Nanobody designs against a DUF985 domain-containing protein from Collimonas

Target sequence: MIFYLLPAEAISSWHSLKDTREVFKQISGASLFIPKIDASGHWRSEEEASYENDVVIEKNKAAGFGDWFGAYPNGEYGLVTCECRGPFEFAKFKIATPENLSDFHRQNPERQHMIDKLAPKSS

Starting nanobody (VHH): QVQLQESGGGLVQAGGSLRLSCAASGSTSSIDMMGWYRQAPGKEREQVAGIDRRDKTHYADSVKGRFTISRDNDTVYLQMNSLKPEDTAVYYCAAIVFDRDYGGLFNFYWGQGTQVTVSS

The site combines strand residues, including the target's Y4, H15, F93 and I95, with loops carrying I11 to W14, F88, F90 and the tail from P120 onward. The starting binder lays CDR3 across this surface, while CDR1, CDR2 and the framework gather around target F90. Numbering runs sequentially along each chain and follows no antibody scheme.

All structures and binding effects here are computed, and none is measured. Each design adds swaps in the binder to the reference, meaning the best design so far, which at first is the starting nanobody.

The first design makes G103->T and F106->I in CDR3, and its predicted affinity sinks below the reference. I106 keeps the backbone hydrogen bond to target S13, adds one to S12, and trades the ring's packing on F88 for H15 and F93. T103 only grazes target C84, and binder Y102 leaves target P7. The cost may lie in the lost ring or in a loop disturbed at the glycine. Neither swap is kept.

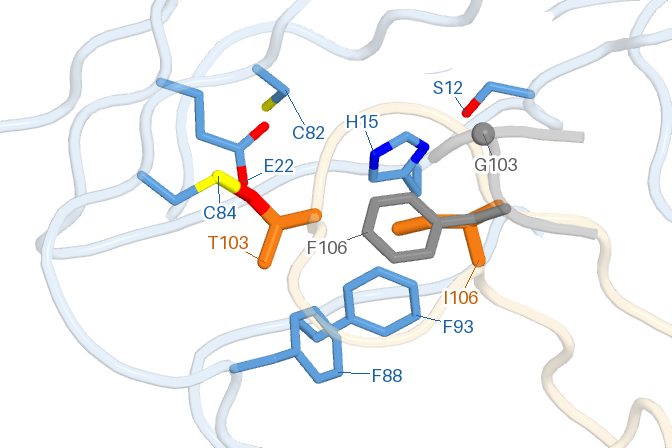
F106->I and G103->T near target S12, H15, C84, F88 and F93, with old side chains gray, new ones orange and target residues blue. These views use one predicted model apiece and draw its polar contacts as dashes; the text follows the consensus of the predictions, so the two can differ.

F106->Y and F108->Y, when placed in the reference, shift predicted binding favorably. Y106 holds on to target F88 and S13, and adds packing on H15 and F93 and a backbone hydrogen bond to S12. Position 108 gives up target H15, F93 and its backbone bonds to S13 and K121. It stays against S13, I95 and P120, and now hydrogen-bonds to the backbone of W14 and A96. Tyrosine plausibly suits a place where greasy side chains lie beside available backbone groups, though the gain belongs to the pair. This design becomes the reference.

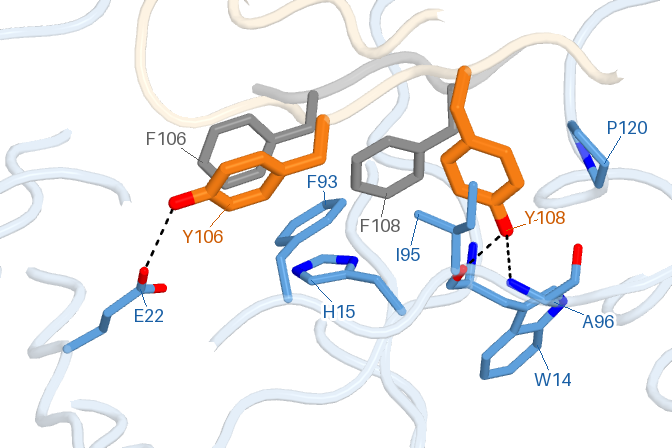
F108->Y and F106->Y among target W14, H15, F93, I95, A96 and P120.

For G103->P with Y109->F, modelled binding is lower. Y109 lies along target K121, S122 and S123, whereas F109 reaches only K121. P103 packs on target Y4, which the glycine merely brushes. The hydroxyl may suit the polar tail, or proline may constrain CDR3 awkwardly. The reference stands.

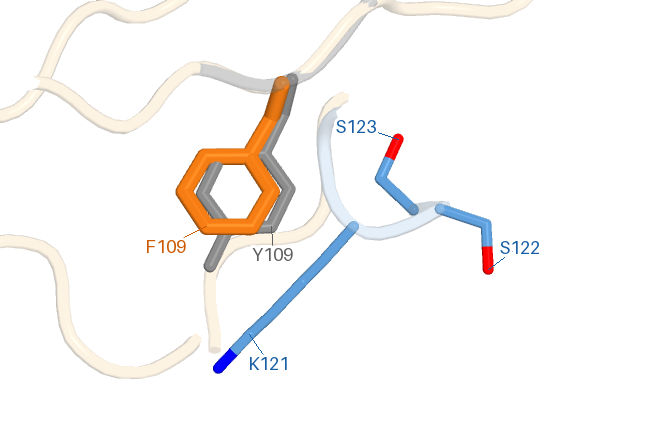
Y109->F beside target K121, S122 and S123.

The model says G35->E with Y108->H greatly weakens the interface. H108 keeps target I95, P120 and the bond to A96, and bonds to S13 and K121, but loses W14. E35, in CDR1, puts an acid next to hydrophobic target I95, while binder Y37, Q47 and I96 each lose a contact with target F90. Burying an unpartnered charge is a likely cost, perhaps compounded by the smaller ring. Both swaps are dropped.

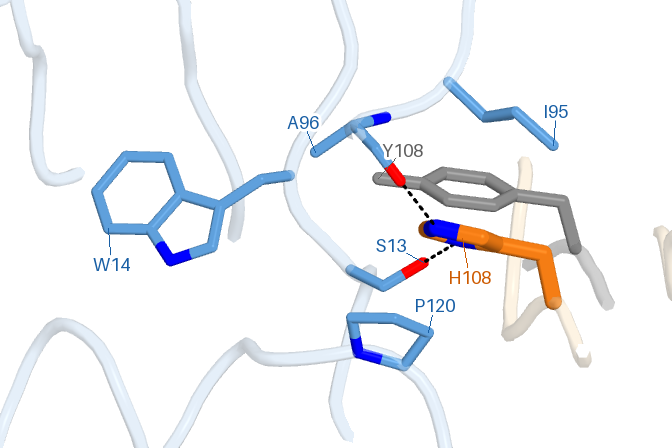
Y108->H with target S13, W14, I95, A96 and P120.

Once M33->E and Y102->F are introduced, the predicted interaction weakens. M33, in CDR1, packs on target F88 and F90, but E33 retains only F90. F102 leaves target P7 and makes only glancing contact with F3 and Y4. A carboxylate seems a poor partner for two phenyl rings, although its effect is not separated from that of F102. The reference is unchanged.

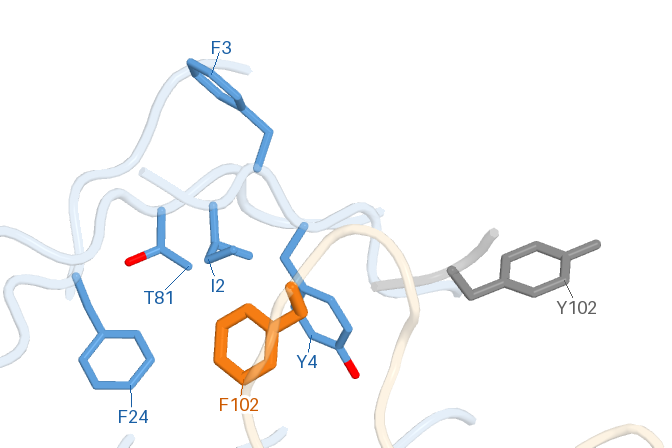
Y102->F near target I2, F3 and Y4, with the old binder laid onto the new pose.

The design with G35->R and Y108->D is probably a much worse binder. D108 retains packing only on target P120 and bonds to S13, giving up W14, I95 and A96. R35 reaches target F93, but the pose shifts, binder Y37 leaves target F90, and binder R45 loses its salt bridge to target E99. With both charges now tried at 35, crowding or charge burial there is a reasonable suspicion, though each came with a swap at 108. Neither swap carries forward.

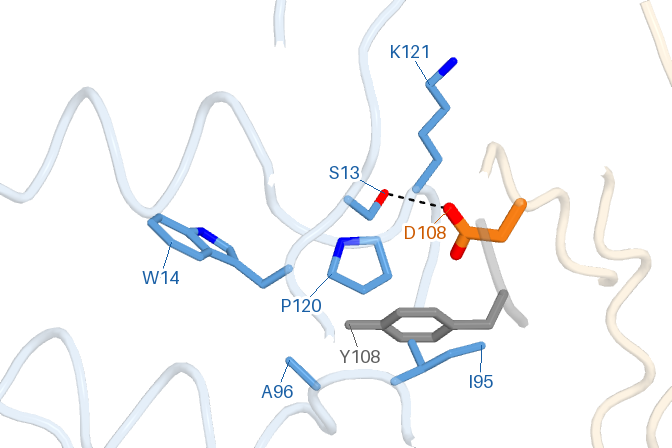
Y108->D with target S13, W14, I95, A96, P120 and K121.

The affinity of the M33->W, G50->T and G103->Y variant probably falls below the reference. W33 covers the same target F88 and F90 as methionine, and T50 in CDR2 now presses on F90. Y103 only skims target I2, F3 and Y4. Binder H58 loses target F90 and binder Q47 loses its bond to the backbone of target F93, so the added bulk may displace useful neighbors. The reference stays.

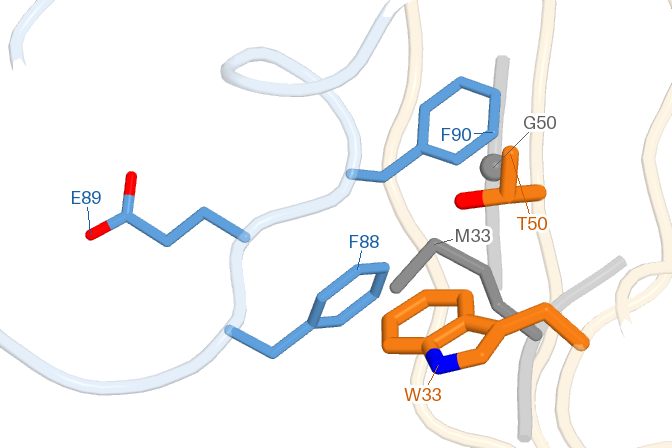
M33->W and G50->T around target F88, E89 and F90.

Y102->D and Y108->F, placed in the reference, leave predicted binding about where it was. F108 loses the bonds to target W14 and A96 but recovers H15, F93 and the backbone bond to K121. D102 gives up target P7 and scarcely reaches L5. Unless the swaps offset each other, neither the hydroxyl at 108 nor the ring at 102 appears essential. The reference keeps both tyrosines.

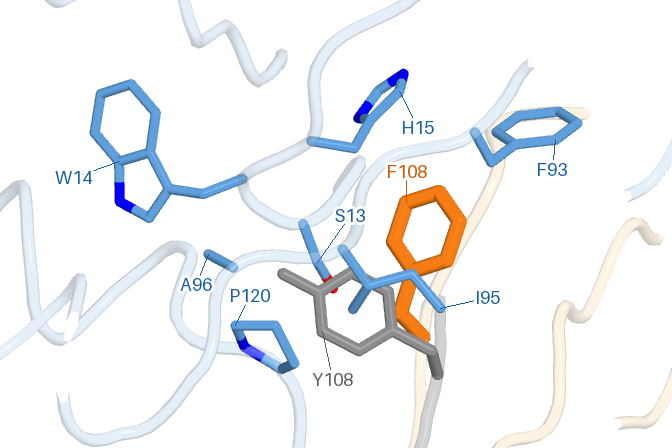
Y108->F among target S13, W14, H15, F93, I95, A96 and P120.

For G104->F, Y106->W and Y108->I together, computed binding is far lower. F104 packs on target Y4, and W106 keeps H15, F88 and F93, though its bond to S12 becomes simple packing. I108 still meets target S13, I95 and P120 but loses W14 and A96. Binder L105 also leaves target L6, and the salt bridge from binder R45 to target E99 breaks. Extra bulk in the loop and the missing ring at 108 are both plausible causes. All three swaps are discarded.

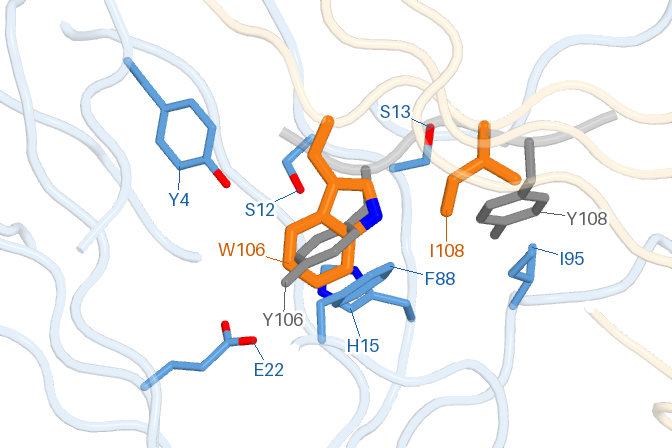
Y106->W and Y108->I near target Y4, S12, S13, H15, F88 and I95.

The model says G50->K with G103->E weakens the interface severely. No reliable pose emerges, so there are no new contacts to interpret. In the reference, G50 lies just off target F90 and G103 just off Y4 and L6, and long charged side chains may fit poorly beside these largely hydrophobic residues. The reference holds.

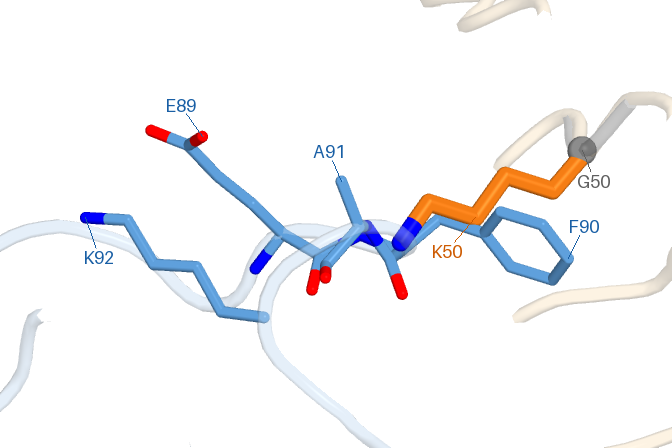
G50->K near target E89, F90, A91 and K92, with the variant laid onto the earlier design's pose.

Once M33->F and Y102->G are introduced, the predicted interaction strengthens. F33 meets target F88 and F90, as methionine does, and binder F98 now packs on F88 too. G102 gives up target P7 and only brushes Y4. A phenyl ring may fit this aromatic patch more snugly, and glycine may let CDR3 settle, but the credit cannot be divided. This design becomes the reference.

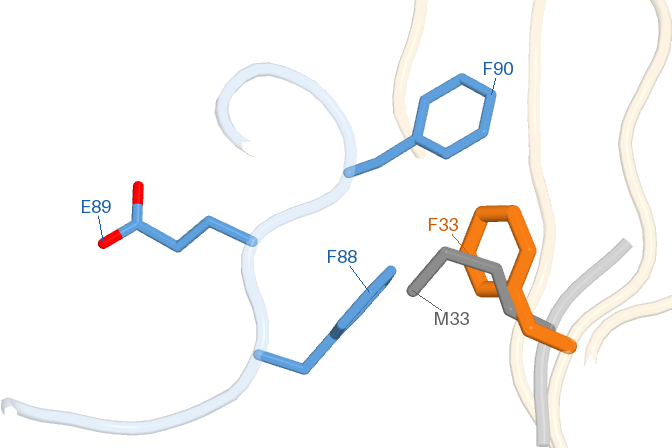
M33->F against target F88, E89 and F90.

The design with A94->Y and Y108->F is probably a far worse binder. F108 again exchanges the bonds to target W14 and A96 for contacts with H15, F93 and K121. At the base of CDR3, A94 hardly reaches target I95, whereas Y94 packs on I95 and F90, and binder Y37 loses that F90. Since F108 appears in the earlier level design, suspicion falls mainly on Y94 crowding the interface. Neither swap is retained.

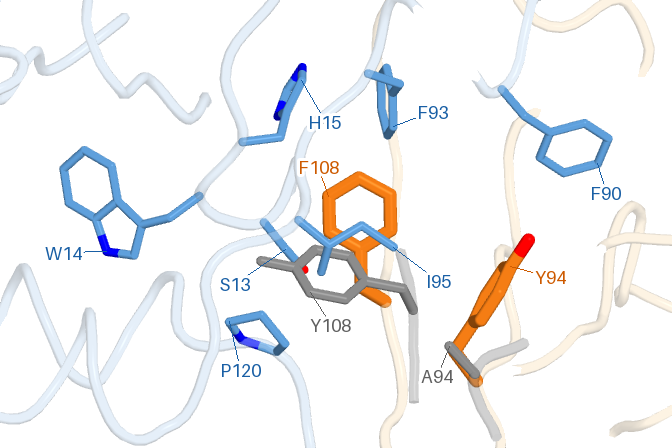
Y108->F and A94->Y with target S13, H15, F90, F93, I95 and P120.

The affinity of the D32->N, H58->F and N107->T variant probably rises above the reference. F58, in CDR2, keeps target F90 and adds A91, a nonpolar pair that should suit a phenyl ring. N32, like the aspartate before it, has no lasting target contact. T107 surrenders hydrogen bonds to target I11 and S13 and packing on K121, while binder D99 gains target I2. The contacts explain this gain only in part. All three swaps enter the reference.

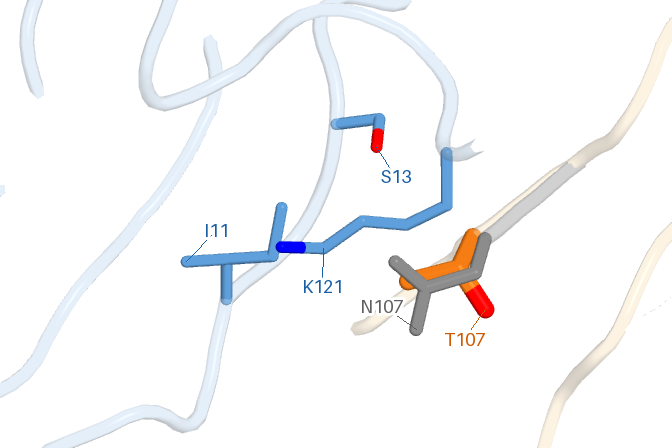
N107->T beside target I11, S13 and K121.

F33->V, F58->L and Y108->V, placed in the reference, shift predicted binding very unfavorably. V33 still touches target F88 and F90, and L58 still touches F90 and A91. V108 keeps target S13, I95 and P120 but loses W14 and A96. Smaller aliphatic side chains probably cover these partners less fully than rings do, though no single swap can be blamed. The reference remains.

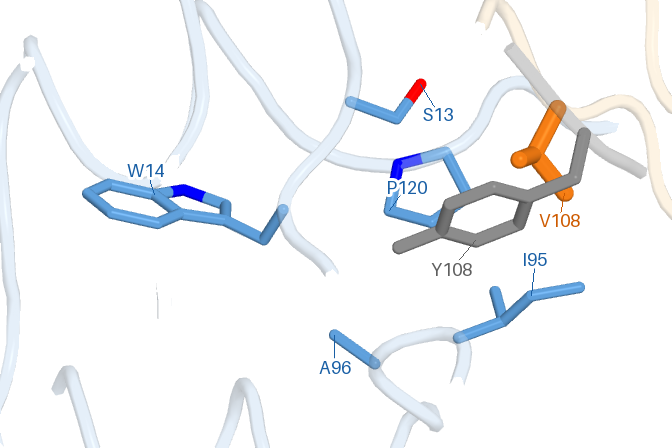
Y108->V with target S13, W14, I95, A96 and P120.

For I96->L, D99->S and G102->S, all in CDR3, predicted binding is much lower. L96 trades target F93 for F88 and I95. S99 keeps target Y4 but loses I2, and S102 makes only faint contacts around I2, Y4 and C82 to G86. Binder F58 also loses target A91. Altered branching at 96 may upset the central packing, but these modest changes do not clearly account for so large a drop. The swaps are not kept.

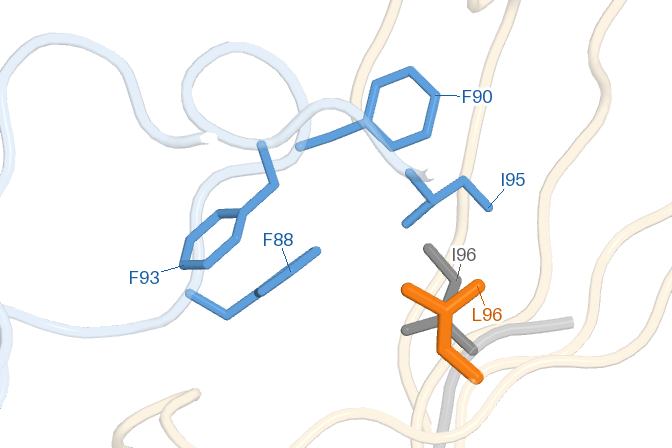
I96->L among target F88, F90, F93 and I95.

The best design overall carries D32->N, M33->F, H58->F, Y102->G, F106->Y, N107->T and F108->Y. It is predicted to bind far better than the start, with a confidently modelled interface.

Final nanobody: QVQLQESGGGLVQAGGSLRLSCAASGSTSSINFMGWYRQAPGKEREQVAGIDRRDKTFYADSVKGRFTISRDNDTVYLQMNSLKPEDTAVYYCAAIVFDRDGGGLYTYYWGQGTQVTVSS

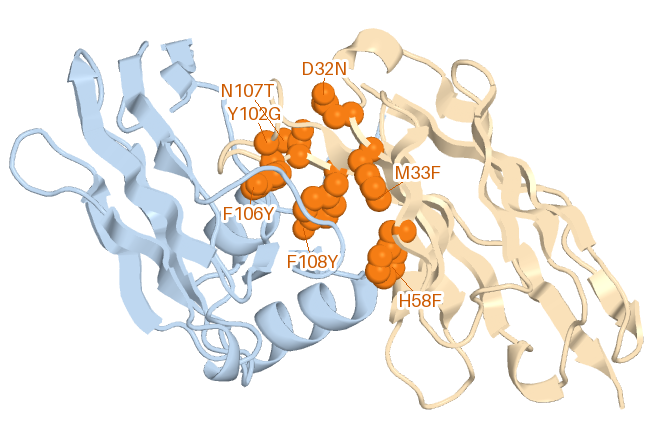
The whole final complex, with the target pale blue, the binder pale orange and side chains that differ from the start as orange spheres.

The predictions favor aromatic side chains of moderate size against this target's hydrophobic surface. On the binder, that means phenylalanine at 33 for target F88 and F90, phenylalanine at 58 for F90 and A91, and tyrosine at 106 for H15, F88 and F93. Position 108 appears to need tyrosine or phenylalanine against target I95 and P120, since every design with histidine, aspartate, isoleucine or valine there fares far worse in the model. Binder Y37, Q47, I96 and W110 support this core along target F90 to T97, with D99 and L105 meeting the strand around target Y4, and Y109 lying against K121.

The predictions also favor leaving binder G35, G50, A94, G103 and G104 small, and they do not require a ring at 102. Charge or extra bulk at those five small positions is best avoided, as is an acid at 33, even when the new side chain adds a contact. Because every design combines swaps, these preferences for individual positions remain inferences.